The target was a DUF3055 family protein from Radiobacillus, possibly a single domain of it.

Target sequence: MEANEMGKSFLEDKHIQIPARKVSFKGKYYRYDLLVVEEKEEDGNRIVLDLNGNRFTHMKLEDVEKEGFLEHALQLTEIEAEDIKPFLREILS

Starting binder, a nanobody numbered sequentially along its chain: QVQLQESGGGLVQAGGSLRLSCAASGSIPSDHLMTWYRQAPGKQREWVATMNSDGKTHYASSVEGRFTLSRDNAKNTVYLQMNSLKPEDTAVYYCNLLQDGVDYWGQGTQVTVSS

The two are predicted to dock like this:
Amino acid sequence: MEANEMGKSFLEDKHIQIPARKVSFKGKYYRYDLLVVEEKEEDGNRIVLDLNGNRFTHMKLEDVEKEGFLEHALQLTEIEAEDIKPFLREILS
Amino acid sequence: QVQLQESGGGLVQAGGSLRLSCAASGSIPSDHLMTWYRQAPGKQREWVATMNSDGKTHYASSVEGRFTLSRDNAKNTVYLQMNSLKPEDTAVYYCNLLQDGVDYWGQGTQVTVSS
């Protein structure tokens, strides 16, 4: 078949549209820009992208409430995590 | 300014039930989060449950299915119905209101579950 001659084969190739919420807010010291995929994954998590840090993670409200989670998942300082936490609580609630 | 007062704590046997109340007074905004936290001696404070202004609820995995949040808007009171209580639920339970990045805290109510 034609795909073998070109040397490429997708396991899956679909065009999809996924609702997302784009938010920007200012904490005490910094501005944050997030993109949140509204559709929940099987485990109840949503994908949260930190557009300024070029990082993303899977999380739900319970994870935000765990000490150290945001710092490790998004490579944030403690100051940045404290800035973003109240907004994530509202977004994911 | 918002003030929060918890009540309803006490001593109960394992498997029993308690209902905690968090009564809010002052200028209560329509857009806020009400959260219960708990803290046992020598442990970090633990998130228990959150209700948003639309009444949507979220629970920690350790309490889901056993604890239920509800609200009485006429009394500005949020309730935590705690069923099937276990000794590991023993803690001081704190009510928290979050609005515009500002936390308000109650004084706490002791819950003790004996086996």
């Amino acid at each position: 078949m034609e795909a073998n001659e070109m040397g490429k084969s997708f396991l899956e190739d679909k065009h999809i549209q996924i609702p997302a919420r784009k938010v920007s807010f200012k904490g005490k010291y910094y501005r944050y820009d997030l993109l949140v995929v509204e559709e929940k994954e099987e485990d109840g998590n949503r994908i949260v992208l930190d557009l300024n840090g070029n990082r993303f993670t899977h999380m739900k409200l319970e994870d935000v409430e765990k000490e150290g989670f945001l710092e490790h998942a998004l490579q944030l300082t403690e100051i940045e995590a404290e800035d973003i936490k109240p907004f994530l609580r509202e977004i994911l609630s | 300014q918002v003030q929060l007062q918890e009540s309803g704590g006490g001593l109960v046997q394992a498997g029993g039930s308690l209902r905690l109340s968090c009564a809010a007074s002052g200028s209560i905004p329509s857009d806020h989060l009400m959260t219960w936290y708990r803290q046992a001696p020598g442990k970090q404070r633990e998130w228990v449950a959150t209700m948003n202004s639309d009444g949507k609820t979220h629970y920690a995995s350790s309490v889901e299915g056993r604890f239920t949040l509800s609200r009485d808007n006429a009394k500005n009171t949020v309730y935590l119905q705690m069923n099937s209580l276990k000794p590991e639920d023993t803690a001081v339970y704190y009510c928290n209101l979050l609005q515009d990045g500002v936390d308000y805290w109650g004084q706490g109510t002791q819950v003790t579950v004996s086996s």

All structures and changes in binding described here were predicted by computation, not observed in experiments.

## Round 1: T50S

In mutant T50S, predicted binding to the target was greatly diminished. The binder's T50, in CDR2, had rested against L61 in a target helix, and the serine variant could not be placed reliably on the target. Serine keeps threonine's hydroxyl but lacks its methyl group, which suggested that this small nonpolar surface mattered beside the leucine. The starting design remained the incumbent, the best design so far.

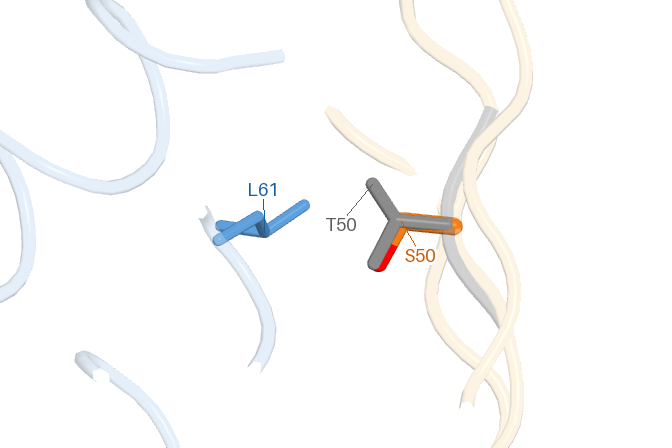
T50S laid onto the earlier pose beside target L61, with the old side chain gray, the new one orange and target residues blue. Dashes in these pictures mark polar contacts in a single prediction; the discussion ignores those that don't recur across predictions.

## Round 2: L33I

Swapped into the incumbent, L33I severely impaired predicted binding. The binder's L33, in CDR1, had lain against target R89 and S93, whereas isoleucine gave no dependable model of the complex. The two side chains are equal in size and similarly hydrophobic, but isoleucine branches closer to the backbone. The site therefore seemed sensitive to shape, and leucine was kept.

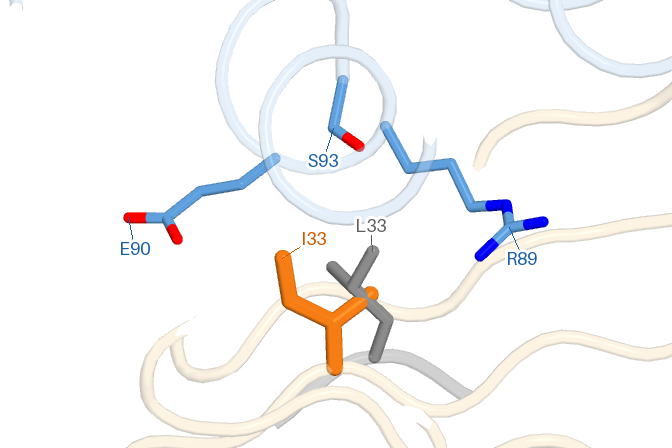
L33I with target R89, E90 and S93.

## Round 3: H58Y

Where H58Y was made, the binder's computed affinity fell sharply. H58 in CDR2 had touched both L61 and S93 of the target, spanning a nonpolar side chain and a polar one. With tyrosine, the binding arrangement became uncertain. An aromatic ring alone was evidently insufficient, perhaps because the longer tyrosine did not fit the space histidine occupied.

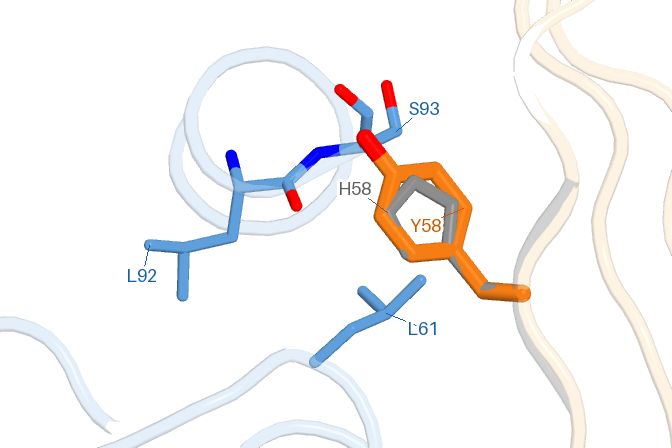
H58Y laid onto the earlier pose, with target L61, L92 and S93.

## Round 4: D103Y

With D103Y, the binder was predicted to hold the target far less firmly. D103 in CDR3 had only grazed target R89, yet the variant had no well-defined position on the target. So slight a contact did not explain the loss, although the aspartate may have offered a favorable charge near the arginine or supported the loop's shape.

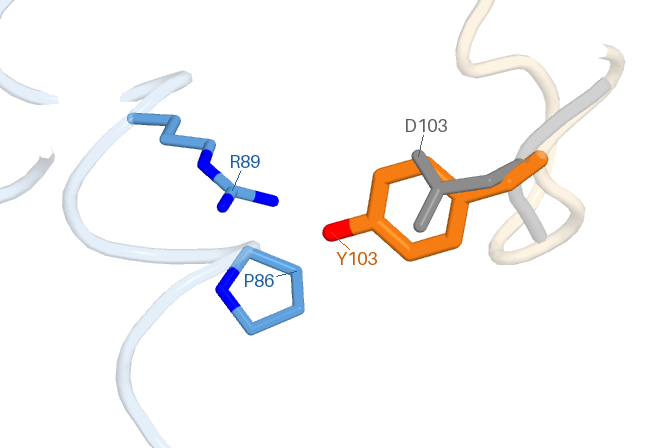
D103Y laid onto the earlier pose, with target P86 and R89.

## Round 5: L33Q

The L33Q variant was compared with the incumbent, and its predicted binding was judged much worse. The leucine's contacts with target R89 and S93 gave way to an unresolved binding mode. Although arginine is charged at its tip, its stem offers a nonpolar surface, which a leucine probably covered better than a polar amide could. The starting design still stood.

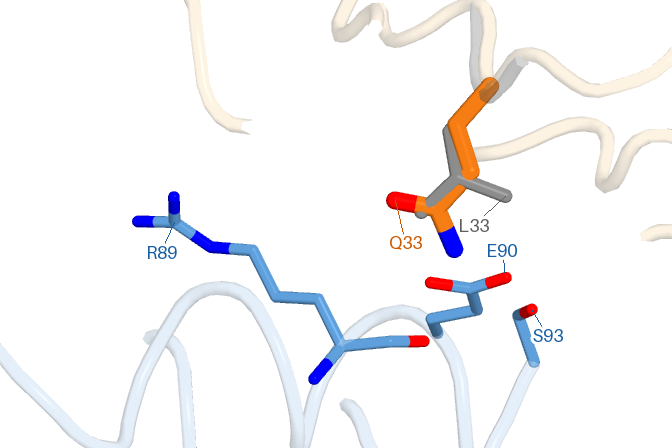
L33Q laid onto the earlier pose, with target R89, E90 and S93.

## Round 6: D31K

In mutant D31K, predicted binding was enhanced. The binder's D31, in CDR1, had sat near target E90, bringing negative charges together. Lysine removed that pairing but itself lay near target R21, another like charge. Relief of repulsion from E90 was a plausible cause, though the contacts did not show why the new pairing should cost less. D31K became the incumbent.

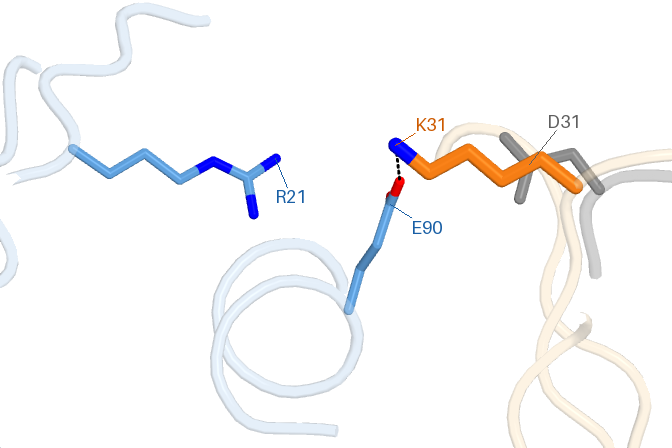
D31K with target R21 and E90.

## Round 7: N96D

Introduced into the new incumbent, N96D strongly impaired modelled binding. The binder's N96, in CDR3, had formed a hydrogen bond with target R89. Aspartate might seem a natural partner for that arginine, but the binder adopted a different pose, in which D96 made a salt bridge with target K26. The ion pair thus came with a rearranged interface and was no sign of improvement. Asparagine was retained.

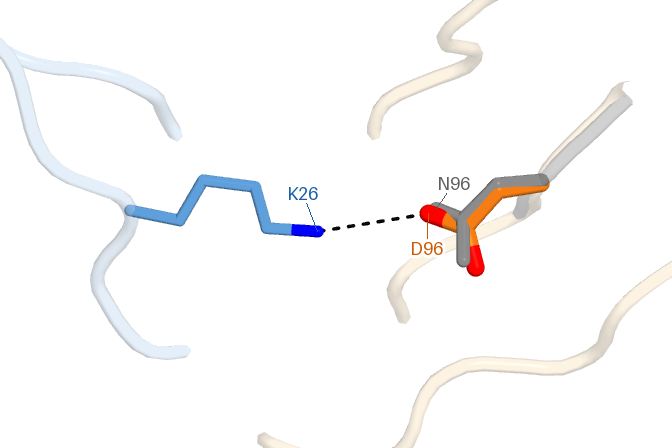
N96D with target K26, the old binder laid onto the new pose.

## Round 8: L98Q

Where L98Q was made, predicted affinity climbed. The binder's L98, in CDR3, had leaned against P86 and R89 in a target helix. Glutamine preserved the contact with P86 and added hydrogen bonds to its backbone and to R89. Elsewhere, binder L33 lost contact with target S93, and binder Y37 and N96 lost their hydrogen bonds to R89.

An amide can both donate and accept hydrogen bonds, and the new ones apparently outweighed those losses. D31K/L98Q became the incumbent.

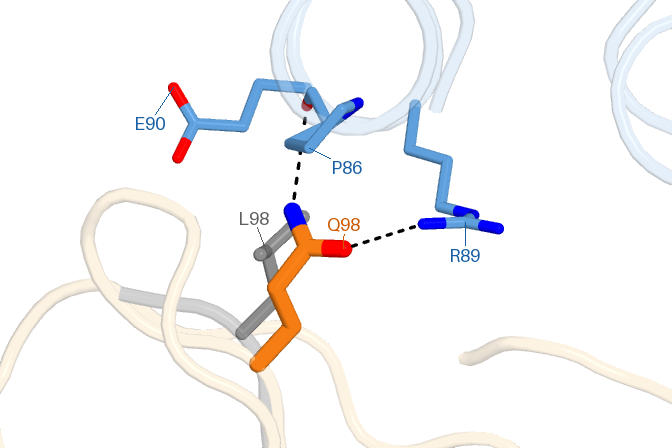
L98Q with target P86, R89 and E90.

## Round 9: N52Q

With N52Q, the binder was expected to grip the target much less firmly. N52 in CDR2 had nestled against S93, the last residue of the target chain, and the glutamine variant yielded no trustworthy complex. Because the amide was preserved and the side chain lengthened by just one methylene group, the result suggested little room for extra reach.

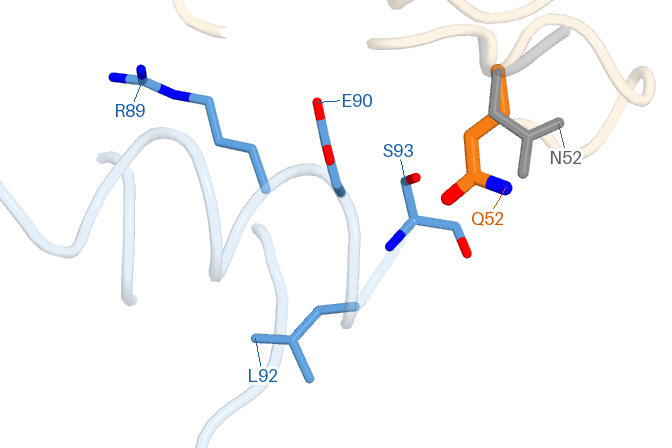
N52Q laid onto the earlier pose, with target R89, E90, L92 and S93.

## Round 10: T50D

Set against the incumbent, the T50D variant was predicted to bind far worse. Threonine had contacted target L61, while aspartate left the binder's placement in doubt. Like serine, aspartate lacks the methyl group, and it also brings a charge that is costly to bury against a leucine. Threonine was kept.

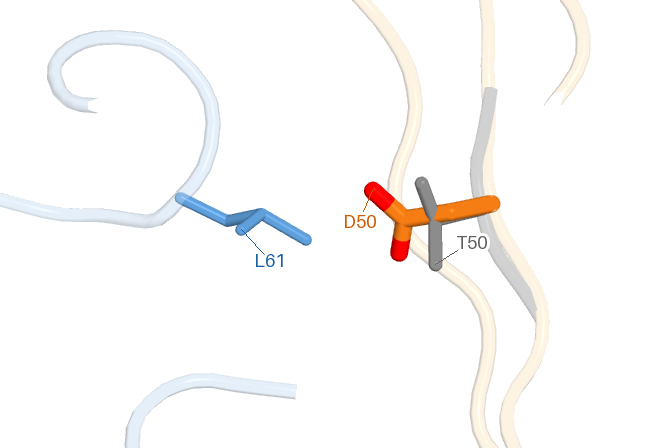
T50D laid onto the earlier pose, with target L61.

## Round 11: Q98Y

In mutant Q98Y, computed binding was greatly diminished. Tyrosine still lay against target P86, but the glutamine's hydrogen bonds to the P86 backbone and to R89 were gone. The binder's framework residue Y37 also lost its packing against target E65. Leucine and tyrosine had both touched the proline, so glutamine's advantage probably came from its well-placed amide. Q98 stayed.

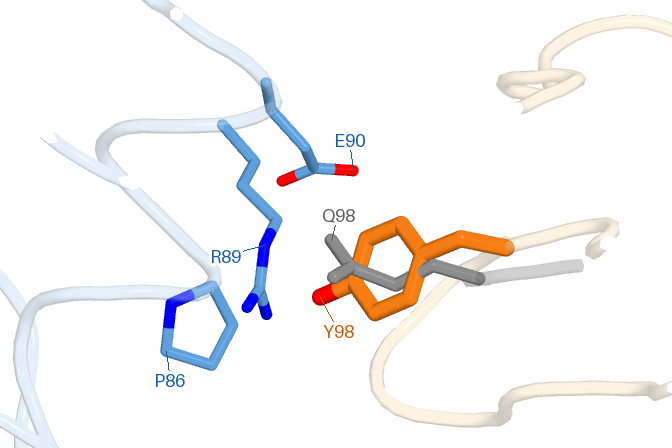
Q98Y with target P86, R89 and E90.

## Round 12: T50A

Placed in the incumbent, T50A impaired predicted binding. Alanine only brushed target L61, where threonine had fitted closely. Binder L33 regained contact with target S93, but binder Y37 and Q98 lost their packing against target E65 and P86, respectively. The smaller side chain seemed to loosen the interface beyond its own site. With serine and aspartate also disfavored, threonine's branched shape appeared best suited to L61.

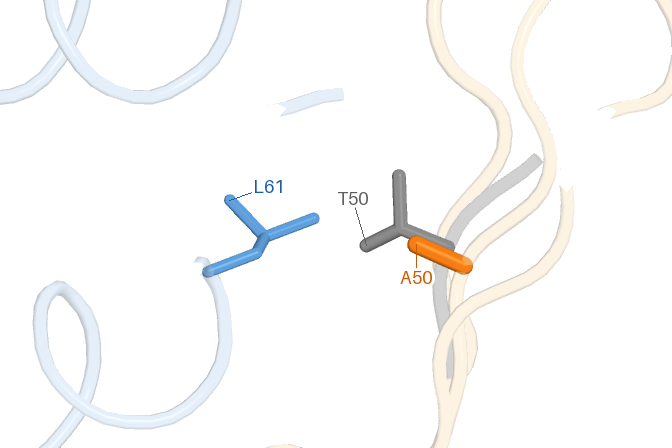
T50A with target L61.

## Round 13: G101Y

Where G101Y was made, predicted affinity was essentially preserved. The binder's G101, in CDR3, had scarcely reached target P86. Tyrosine spread across target P86, F87 and E90, and binder K31 also came to rest against E90. The added contacts brought no clear benefit, possibly because losing glycine's flexibility offset them. The mutation was not carried forward.

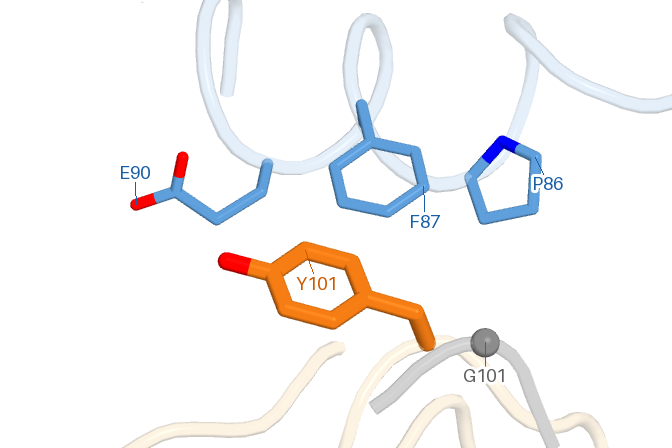
G101Y with target P86, F87 and E90.

## Round 14: N52L

With N52L, the modelled binder held the target far less firmly. Asparagine's contact with target S93 was replaced by an ill-defined binding arrangement. Leucine branches at the same point as asparagine but is bulkier and nonpolar. Together with N52Q, this suggested that the site needed a side chain both short and polar.

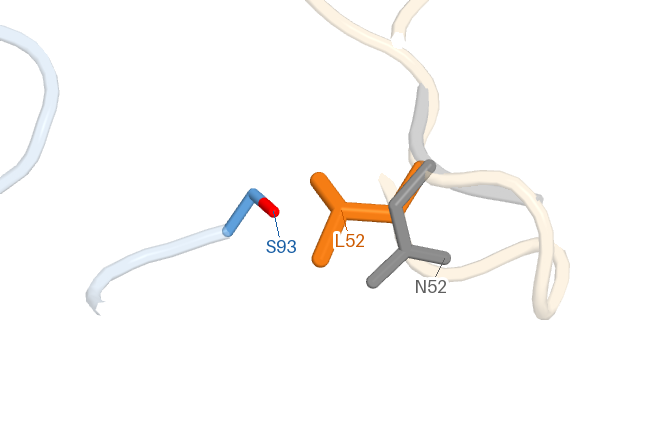
N52L laid onto the earlier pose, with target S93.

## Round 15: L33T

The L33T variant was weighed against the incumbent, and its predicted binding was much worse. In the incumbent, L33 lay against target R89 and E90, whereas threonine merely skimmed target S93. Binder Y37 gained a hydrogen bond to R89, but the binder's framework residue R45 also came near that positive charge. Threonine was probably too short to replace leucine's packing, and like isoleucine it branches next to the backbone.

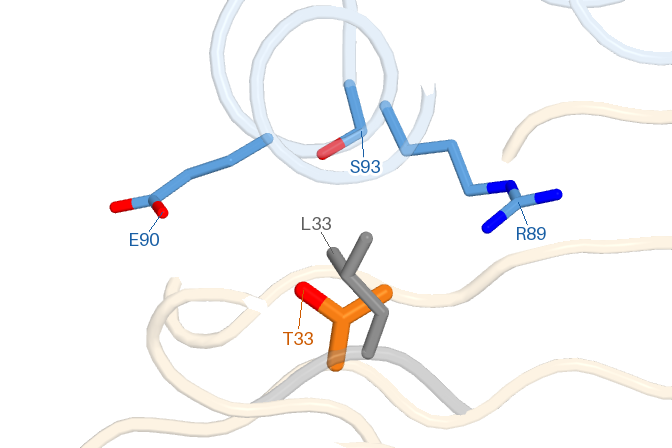
L33T with target R89, E90 and S93.

## Round 16: D100Y

In mutant D100Y, predicted binding was about the same. D100 in CDR3 had made no lasting contact with the target, while tyrosine lay against target E90. As at neighboring position 101, a ring was tolerated without clear gain, suggesting that this part of the loop was peripheral to binding. The incumbent kept its aspartate.

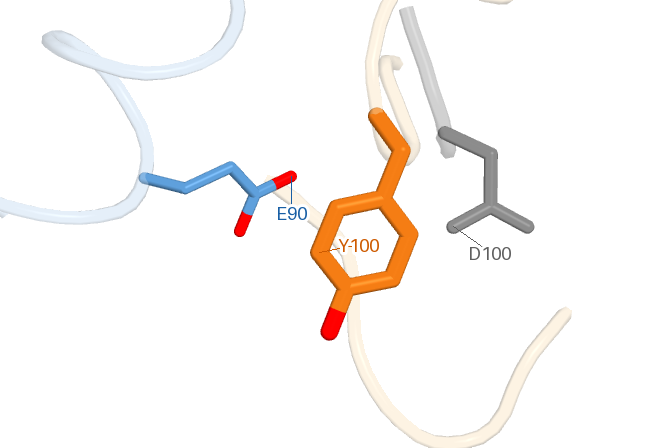
D100Y with target E90.

## Round 17: L33K

Swapped into the incumbent, L33K severely impaired computed binding. Leucine had covered target R89 and E90, and the lysine variant could not be positioned with confidence. Lysine might have paired with the glutamate, but it would also have put a positive charge beside the arginine. Like the other replacements here, it lacked leucine's particular nonpolar shape.

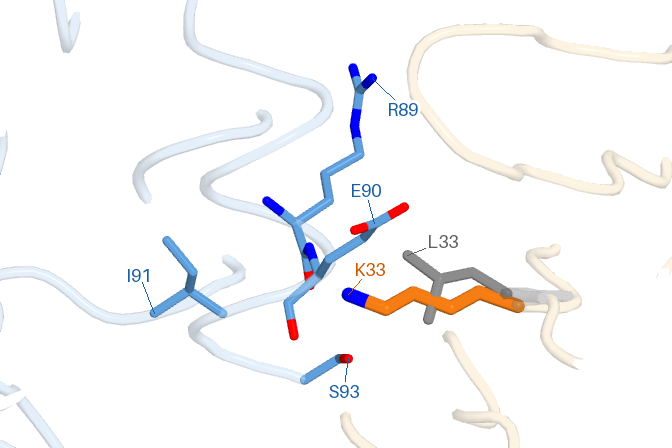
L33K laid onto the earlier pose, with target R89, E90, I91 and S93.

## Round 18: H58D

Where H58D was made, predicted affinity dropped steeply. Histidine had bridged target L61 and S93, but no reliable complex emerged with aspartate. The shorter side chain offered no ring face to the leucine, and its negative charge may have been unwelcome near target E62. Histidine was retained.

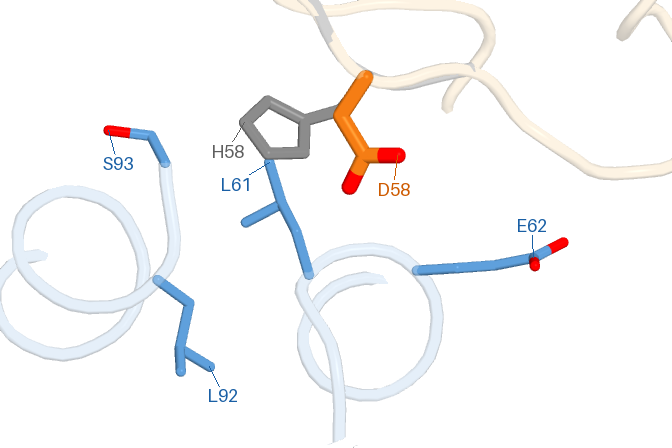
H58D laid onto the earlier pose, with target L61, E62, L92 and S93.

## Round 19: H58I

With H58I, the binder was predicted to hold the target much less firmly. Histidine's contacts with target L61 and S93 again gave way to an uncertain placement. Isoleucine could in principle suit the leucine, but it is neither flat nor polar. Since tyrosine and aspartate had also fared poorly, the site appeared to favor a compact, polar ring.

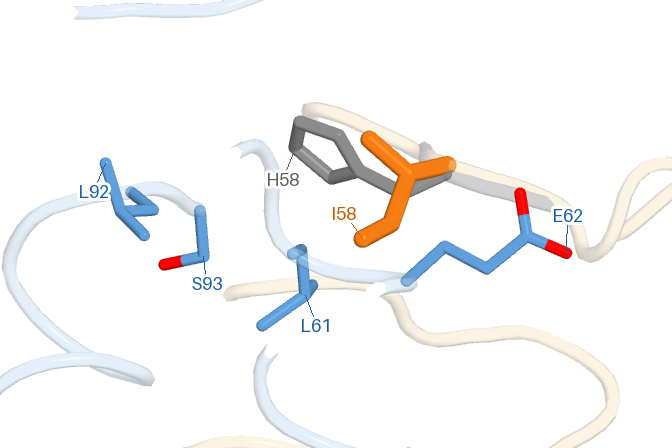
H58I laid onto the earlier pose, with target L61, E62, L92 and S93.

## What the target favored

The best design overall was D31K/L98Q. It was predicted to bind far better than the starting nanobody, and its interface was modelled with moderate confidence.

Final sequence: QVQLQESGGGLVQAGGSLRLSCAASGSIPSKHLMTWYRQAPGKQREWVATMNSDGKTHYASSVEGRFTLSRDNAKNTVYLQMNSLKPEDTAVYYCNLQQDGVDYWGQGTQVTVSS

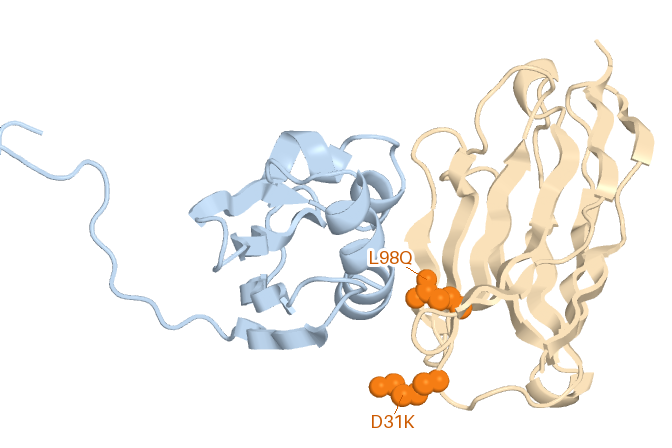
The final complex, with the target pale blue, the binder pale orange and the side chains changed by D31K/L98Q as orange spheres.

The predictions favored a close fit to two helical patches of the target and to its terminal S93. At the first patch, binder W47 lay across target L61, E62 and E65, while binder Y37 hydrogen-bonded to E65 and binder S61 to E62. These framework residues were never varied, so their importance rested on contacts alone. Target L61 was best served by a small, branched threonine at binder position 50 and a histidine at 58. That histidine also met target S93, as did the short, polar asparagine at 52.

At the second patch, the predictions favored leucine at binder position 33, against target R89 and E90, and glutamine at 98, hydrogen-bonding to target R89 and the P86 backbone. Lysine was preferred to aspartate at binder position 31, plausibly because an acid there faced target E90.

The changes to avoid, according to the predictions, were substitutions at binder positions 33, 50, 52 and 58, where even conservative ones were costly, along with aspartate at 96 and tyrosine at 98 or 103. Tyrosine at 100 or 101 added contact without improving predicted binding. Exact shape and well-placed hydrogen bonds appeared to matter more to this target than a larger area of contact.